Designing a minibinder against a Gemella adhesin

The site on this Gemella adhesin poses a mixed chemical problem. A β-strand offers backbone groups for hydrogen bonding, nonpolar side chains lie beside it, and charged residues border the patch. A binder has to displace water from this surface without leaving polar groups stranded. Every structure and outcome described here is a computed view of the interface, and none is a laboratory measurement.

The target sequence, which may be a single domain of the adhesin, is: GARVTNKKIVSSLQTTVEADGQSSTAEKSAEVTENKDGVNVVDTIHYKGLIPKQKYEVVGILYEVKDGKLVDPNKPITISNGTGEYTVSDSGEGEWKLNFGKIDGVEARKSYVVYEEVTSVENLVDTDNDGNPDKKHEVEHKDPKDKSQTFVVKP

The starting binder, 68 residues long, is: QHVIRISGKTKRQAELIARILKEILQPEDFKEVIKEIEKSNGEEREIRVKDKDGEPLILRVRFRFEKQ

This is the structural model for those sequences.
Amino acid sequence: GARVTNKKIVSSLQTTVEADGQSSTAEKSAEVTENKDGVNVVDTIHYKGLIPKQKYEVVGILYEVKDGKLVDPNKPITISNGTGEYTVSDSGEGEWKLNFGKIDGVEARKSYVVYEEVTSVENLVDTDNDGNPDKKHEVEHKDPKDKSQTFVVKP
Amino acid sequence: QHVIRISGKTKRQAELIARILKEILQPEDFKEVIKEIEKSNGEEREIRVKDKDGEPLILRVRFRFEKQ
């Protein structure tokens, strides 16, 4: 099986968000009309460089964002990982969906960004180079300026 | 009053969420929230807490742990 060395593991996450079925692109945030019943949010995670065949867990965090900055990093709207465990493809590259479900508490004329934290179930990193993994592999995608992870709520 | 919605299905997911909450909440409130998550049965529960600046928050927590 795969064996993690003391070399830095090069990984990336690129994501797109759908809000009530409206998708973002790299150049444009998703746009959704305000709905008192909430907004259905799905985050699609395109991962590279994760450890093949290993199981990871994903946490998504929704924040209000303005002018490319979190309005308050201590006040997320939602923290969710409702889909459970995710298994990495044989190549270490693939796609996972994180379904937040229906989110209330979003407001017209505001923008929201999704952050992701991805953590292996098993220890996969050998930090002291003794041949025995002692740390989980952790990858995140936290960019308040990333339009692909952002949706705007319209009145 | 700010509301944070929190959900999950596994103890590992609860642990990951706990890392985030530890940065946000007063230590006593953090411990209380962890106990509430551990007791969770799939029903949404509301917990009134304070952030690190002493400002009130409402956490709406829903965990449904699968039986092994």

The binder lays its first strand alongside the target's, pairing the backbone of its Arg5 and Ser7 with target Ile77, Ile79 and Asn81. Its first helix sets Leu16, Ile20 and Ile24 against the adjoining surface. Each mutant is made from, and compared with, the working design, meaning the best binder so far. All substitutions are in the binder.

If Gly8Asn and Lys9Phe are made together, binding is predicted to be better. The original loop residues only graze the target. Asn8 now hydrogen bonds to target Ser80 and Asn81, while Phe9 rests against target Val59, Ile79, Ser80 and Asn81. An aromatic ring plausibly suits the nonpolar part of this patch better than a charged lysine, although this mutant cannot divide the credit. Both substitutions enter the working design.

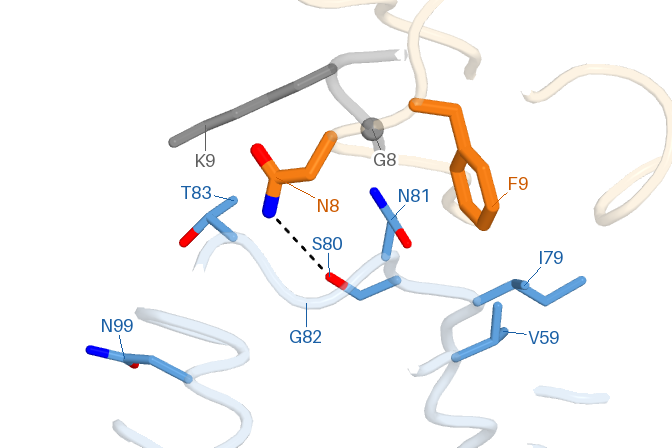
Gly8Asn and Lys9Phe are shown with old side chains in gray, new ones in orange, and target residues, including Val59, Ile79, Ser80 and Asn81, in blue. In every panel, a dashed line is a polar contact in that particular model; the text counts only contacts that most of the models share.

The thing to know about Asp51Ser is that it strengthens the predicted interaction. Asp51 forms a salt bridge with target Lys75, whereas serine merely brushes target Asn74. Elsewhere, binder Glu15 gains a salt bridge to target Lys136, and binder Asp53 hydrogen bonds to target Asn74 but nears the like charge of target Asp72. These mixed changes do not clearly explain the gain. Ser51 is carried forward.

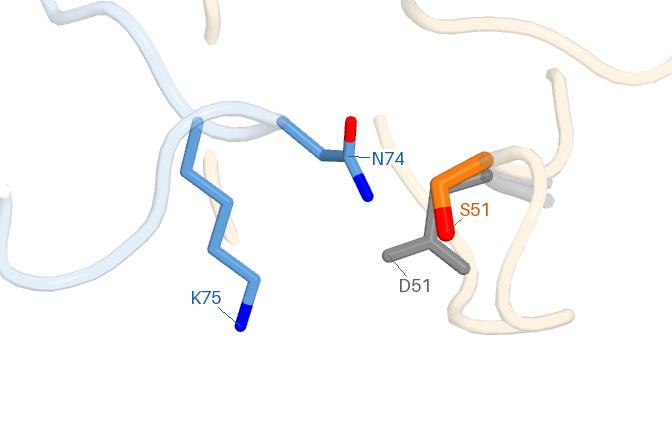
Asp51Ser is shown beside target Asn74 and Lys75.

When Arg12Lys, Ile20Val and Val49Pro are introduced, modelled binding is improved. Binder positions 12 and 49 have no lasting contact with the target before or after. The smaller Val20 still meets target Ile61 and Ile79 but no longer reaches Glu117. Drawing a hydrocarbon away from a carboxylate may help, as may stiffening a loop with proline, but neither effect is isolated. All three substitutions are kept.

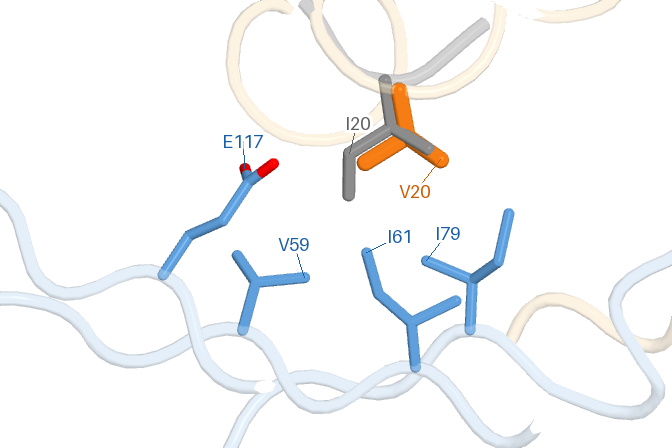
Ile20Val is shown with target Val59, Ile61, Ile79 and Glu117.

As long as Leu16Ser is included, the binder is expected to underperform the working design. Leu16 lies against target Glu57 and Val59. Serine hydrogen bonds to target Glu57 and Asn81 but gives up Val59, and binder Phe9 also loses target Val59 and Ile79. The new polar bonds apparently fail to repay the lost nonpolar packing, and leucine stays.

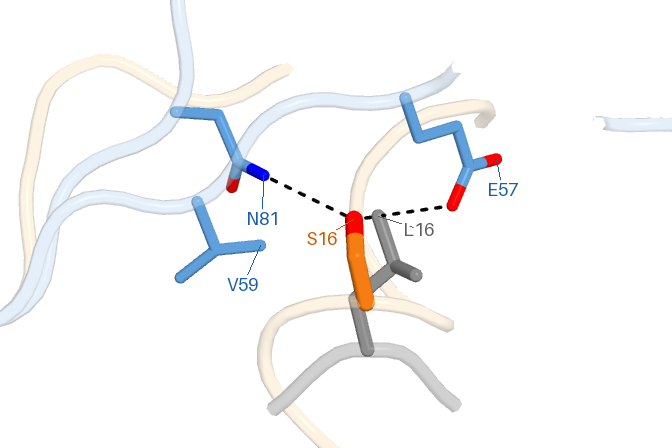
Leu16Ser is shown with target Glu57, Val59 and Asn81.

If Leu16Gln and Leu57Lys are made, binding is predicted to be far poorer. The mutant cannot be placed reliably on the target, so its contacts are unknown. Glutamine puts an amide where leucine covered target Val59, and lysine puts a positive charge where leucine touched target Lys75. Either could be costly, and neither is kept.

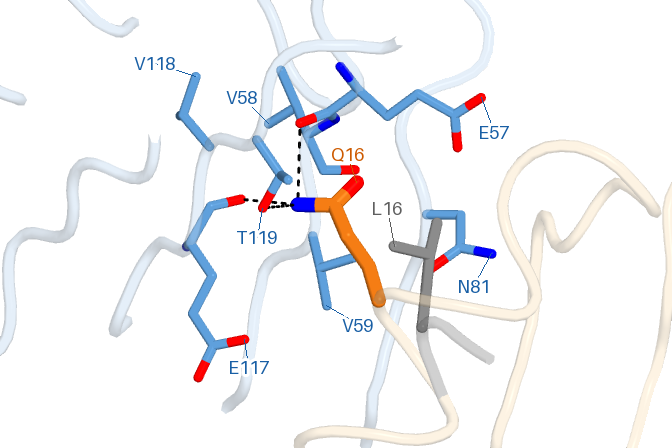
Leu16Gln is shown among target residues including Glu57, Val59, Asn81 and Thr119.

The point about Phe9Ser is that it greatly weakens the computed interaction. The ring's packing across target Val59, Ile79, Ser80 and Asn81 gives way to a hydrogen bond with Asn81, and binder Ser7 loses its backbone pairing with that residue. This single substitution suggests that Phe9 both covers nonpolar surface and steadies the end of the paired strand. Phenylalanine is retained.

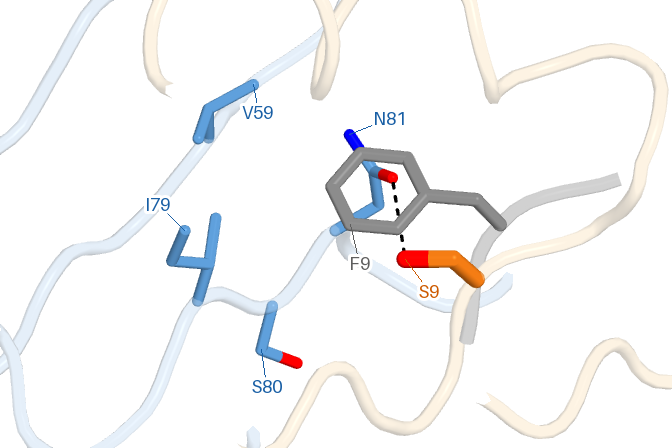
Phe9Ser is shown with target Val59, Ile79, Ser80 and Asn81.

When Leu16Asp, Glu55Met and Leu57Ala are introduced, predicted binding is severely weakened, and no dependable complex emerges. Judging from the working design, Asp16 would face the like charge of target Glu57. Met55 would relieve a repulsion with target Asp72 but forfeit a salt bridge to target Lys75, and Ala57 would offer that lysine less surface. The causes cannot be separated, and the mutant is set aside.

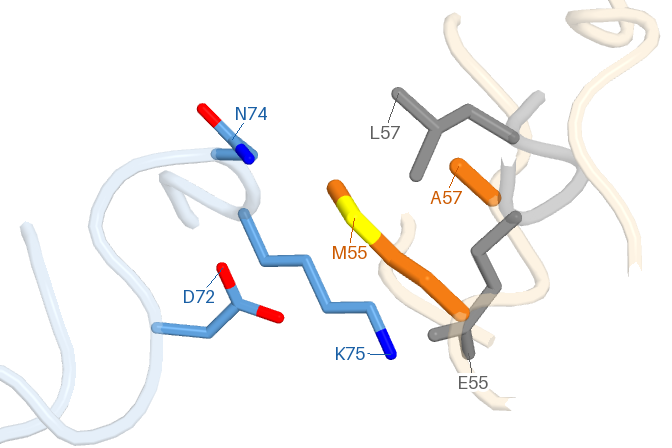
Glu55Met and Leu57Ala are laid onto the earlier design's pose, near target Asp72, Asn74 and Lys75.

With Ile6Met included, the binder is expected to fall far behind the working design. Both side chains touch target Ile79, and no contact is lost elsewhere, so the contacts do not account for the drop. One possibility is that β-branched isoleucine holds the strand in shape better than flexible methionine. Ile6 stays.

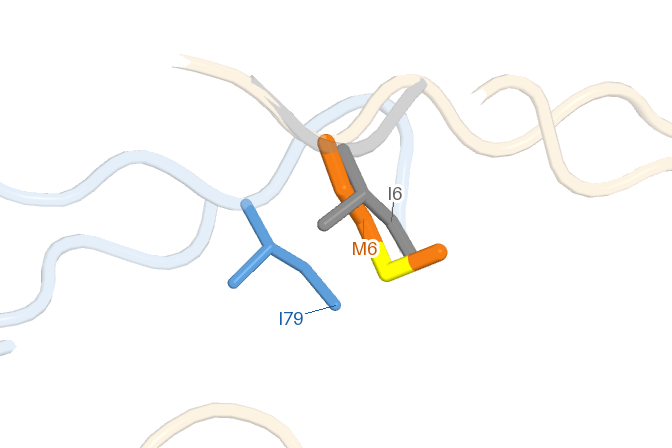
Ile6Met is shown beside target Ile79.

If Gln13Met is made, modelled binding is much poorer. In the working design, Gln13 hydrogen bonds to target Glu57. Methionine reaches the same residue but has no donor to offer its carboxylate, and binder Asn8 loses its packing against target Asn81. This position seems to need a polar partner for the acid, so glutamine remains.

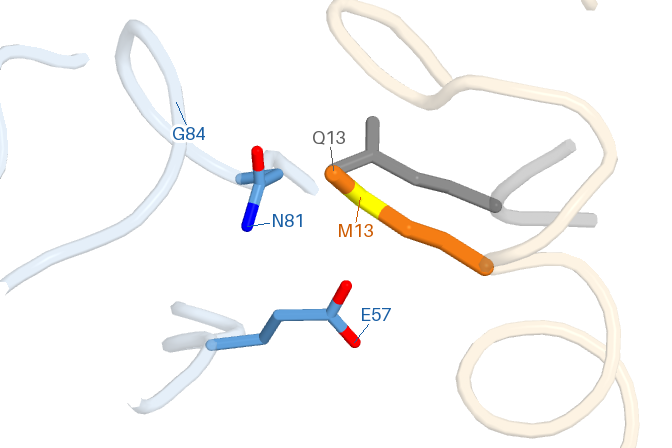
Gln13Met is shown with target Glu57, Asn81 and Gly84.

The thing to know about Asn8Lys with Leu16Tyr is that the pair leaves the predicted interaction about as strong as before. Lys8 trades the hydrogen bond to target Ser80 for packing against target Thr83 and Phe100. Tyr16 leaves target Val59, but lies against Glu57 and Thr119 and hydrogen bonds to Lys136. Both may be workable alternatives, or a gain at one may mask a loss at the other. The working design is unchanged.

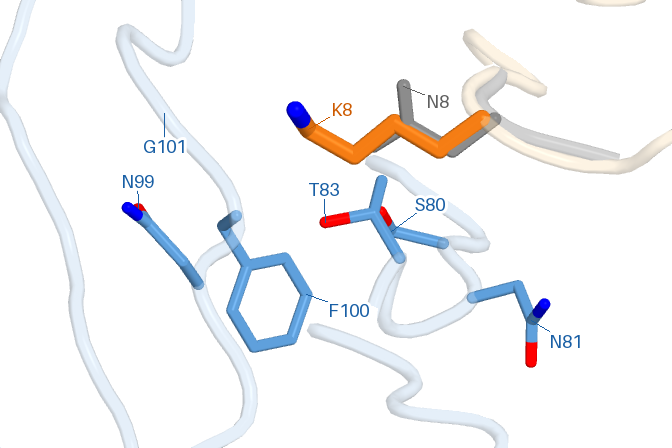
Asn8Lys is shown among target residues including Ser80, Asn81, Thr83 and Phe100.

When Ile4Leu, Ser7Glu and Ile24Phe are introduced, computed binding is sharply weakened. Leu4 adds contact with target Thr78, and Phe24 with target Tyr63 and Ile79. However, Glu7 lacks serine's backbone pairing with target Asn81, and binder Val20 shifts from target Ile61 to Val59. The new side chains may push strand and helix out of their former fit, so that more contact brings no benefit. None is adopted.

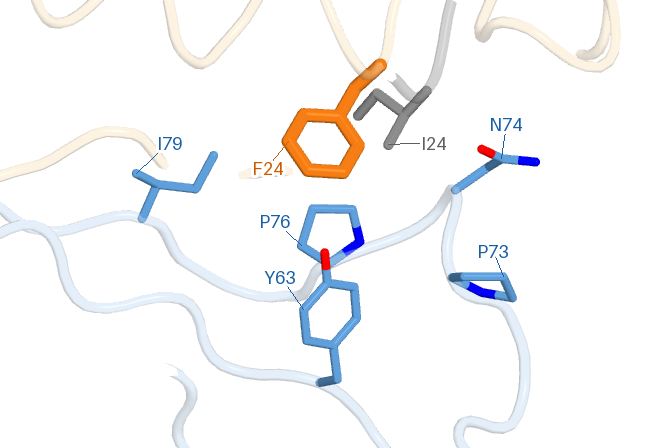
Ile24Phe is shown with target Tyr63, Pro73, Asn74, Pro76 and Ile79.

As long as Ile6Val, Asn8Gly and Val20Ile are included, the binder is expected to trail the working design by a wide margin. Val6 scarcely reaches target Ile79, and Gly8 loses the hydrogen bond to target Ser80. Ile20 adds contact with target Val59 and Glu117, but binder Phe9 slides off Val59, Ile79 and Ser80 toward target Thr83. The displaced ring is a plausible cause, though no single substitution can be blamed. All are discarded.

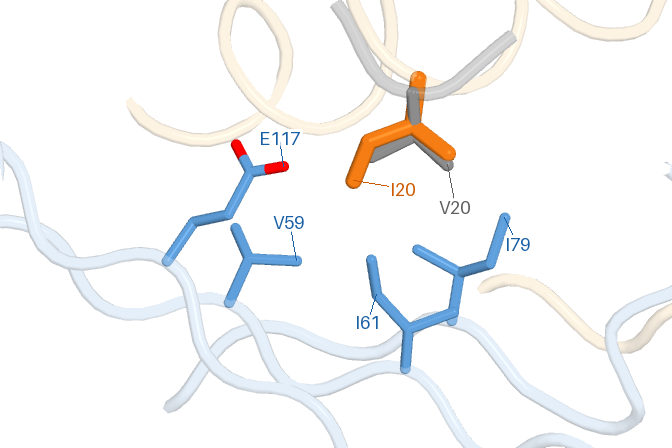
Val20Ile is shown with target Val59, Ile61, Ile79 and Glu117.

If Ile4Val and Asn8Tyr are made, binding is predicted to be far poorer. Val4 keeps isoleucine's contacts with target Pro76 and Ile79. Tyr8 bonds through its backbone to target Asn81 but loses Ser80, and binder Phe9 again leaves its patch. The contacts point toward position 8 without clearing position 4. Neither substitution is kept.

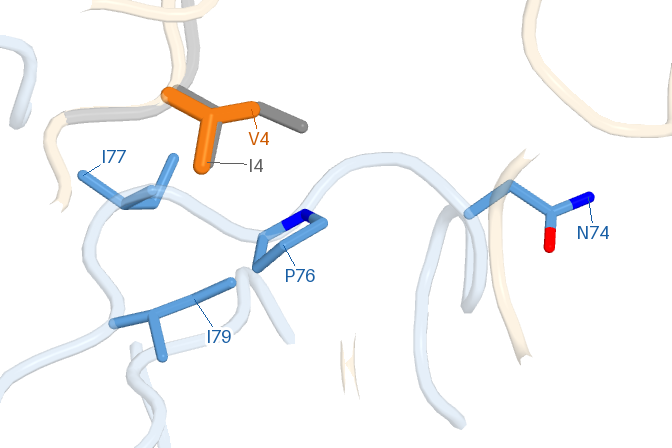
Ile4Val is shown with target Asn74, Pro76, Ile77 and Ile79.

Taken together, His2Tyr, Arg5Thr and Leu16Val greatly weaken the modelled interaction. In the working design, His2 hydrogen bonds to the backbone of target Lys75 and Pro76, Arg5 pairs with the target strand, and Leu16 covers target Val59. The mutant has no trustworthy bound arrangement, so it is unclear which of these supports fails. It is not carried forward.

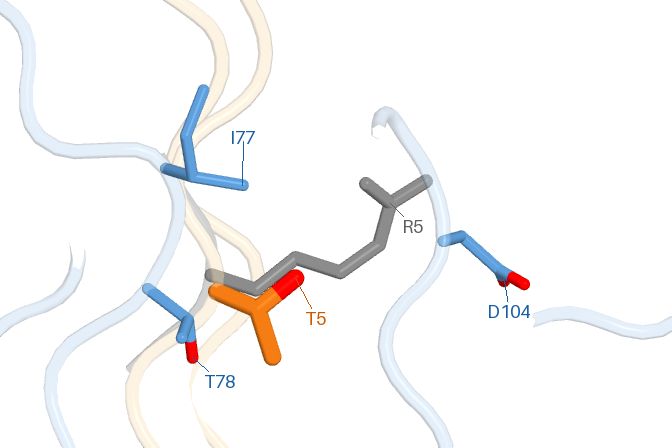
Arg5Thr is shown with target Ile77, Thr78 and Asp104.

When Phe9Thr and Val20Tyr are introduced, predicted binding is much weakened. Tyr20 hydrogen bonds to target Glu117 and meets Val59 and Ile61, but gives up Ile79. Thr9, like serine before it, offers only a hydrogen bond to target Asn81. Losing the ring could explain the result, leaving the effect of Tyr20 uncertain. The working design stands.

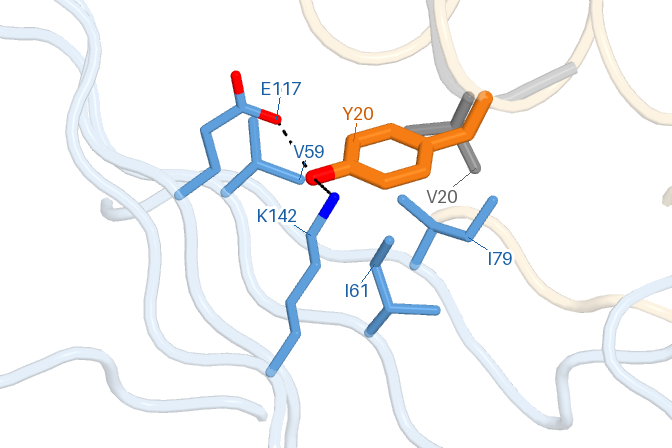
Val20Tyr is shown with target Val59, Ile61, Ile79, Glu117 and Lys142.

With His2Gln included, the binder is expected to fall well short of the working design. Glutamine preserves the hydrogen bonds to the backbone of target Lys75 and Pro76, along with the packing against Lys75. Binder Ile4 does lose touch with target Ile79, hinting at a shifted strand, but the contacts explain so large a loss poorly. Histidine stays.

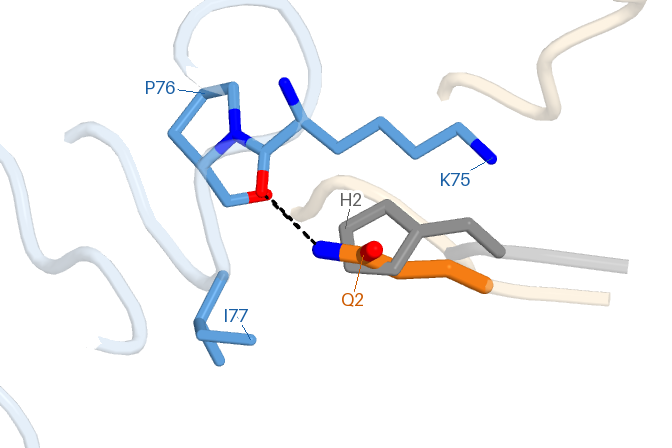
His2Gln is shown with target Lys75, Pro76 and Ile77.

If Asn8Tyr is made alone, computed binding is far poorer. Tyrosine loses the hydrogen bond to target Ser80 and only skims Asn81, while binder Phe9 comes away from target Val59, Ile79 and Ser80. The substitution is therefore damaging even without Ile4Val. Since the ring also moves in the mutant carrying Asn8Gly, position 8 probably helps to seat its neighbor. Asn8 is retained.

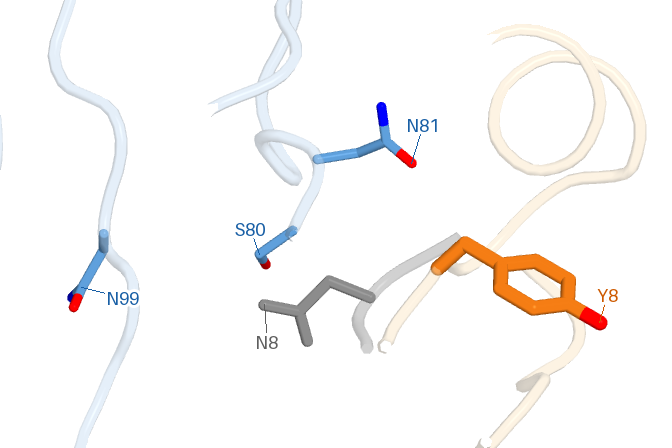
Asn8Tyr is shown with target Ser80, Asn81 and Asn99.

The thing to know about Phe9Thr, Glu23Lys and Glu55Ala is that together they greatly weaken the predicted interaction. Lys23, replacing a glutamate that hardly met the target, gains a salt bridge to target Glu117 but sits near the like charge of Lys142. Ala55 sheds both the repulsion with target Asp72 and the salt bridge to Lys75. Thr9 makes almost no contact, and binder Ser7 loses its pairing with target Asn81. The missing ring is again the likeliest cause, and the mutant is set aside.

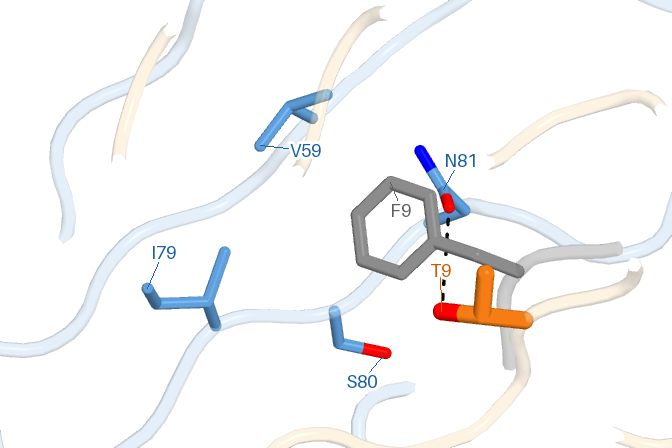
Phe9Thr is shown with target Val59, Ile79, Ser80 and Asn81.

The best design overall is the third mutant, which carries Gly8Asn, Lys9Phe, Arg12Lys, Ile20Val, Val49Pro and Asp51Ser. It is predicted to bind far better than the starting binder, and its interface is modelled with confidence.

Its sequence is: QHVIRISNFTKKQAELIARVLKEILQPEDFKEVIKEIEKSNGEEREIRPKSKDGEPLILRVRFRFEKQ

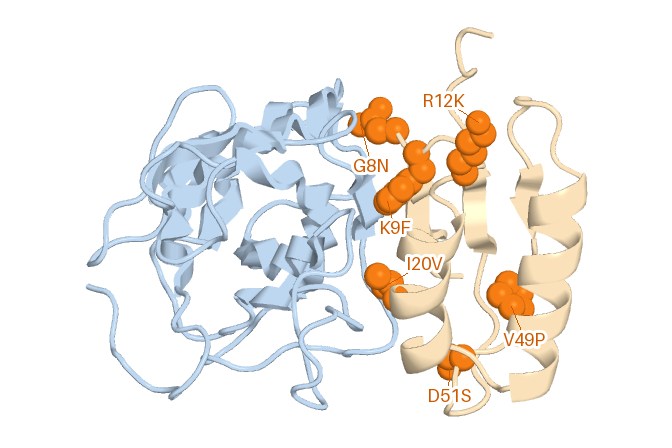
The whole final complex is shown with the target in pale blue, the binder in pale orange, and side chains that differ from the start as orange spheres.

Against this target, the predictions favor a binder strand that pairs through positions 5 and 7 with target Ile77, Ile79 and Asn81, supported by histidine at binder position 2 and isoleucines at 4 and 6. They favor phenylalanine at position 9 over target Val59 and Ile79, with a neighbor at 8 that leaves the ring seated, as asparagine does and lysine may. Position 13 does best with a hydrogen bond donor for target Glu57. On the helix, they favor a large side chain with ample nonpolar surface at 16, leucine or possibly tyrosine. Aliphatic residues at 20 and 24 complete the cover over target Ile61, Ile79 and Pro76, although neither position is tested alone.

The predictions disfavor small polar residues at binder positions 9 and 16, tyrosine at 8, and methionine at 6 or 13. Even a substitution that keeps its own contacts, such as His2Gln, can be costly, and added hydrogen bonds or salt bridges do not appear to make up for uncovering the target's nonpolar patch.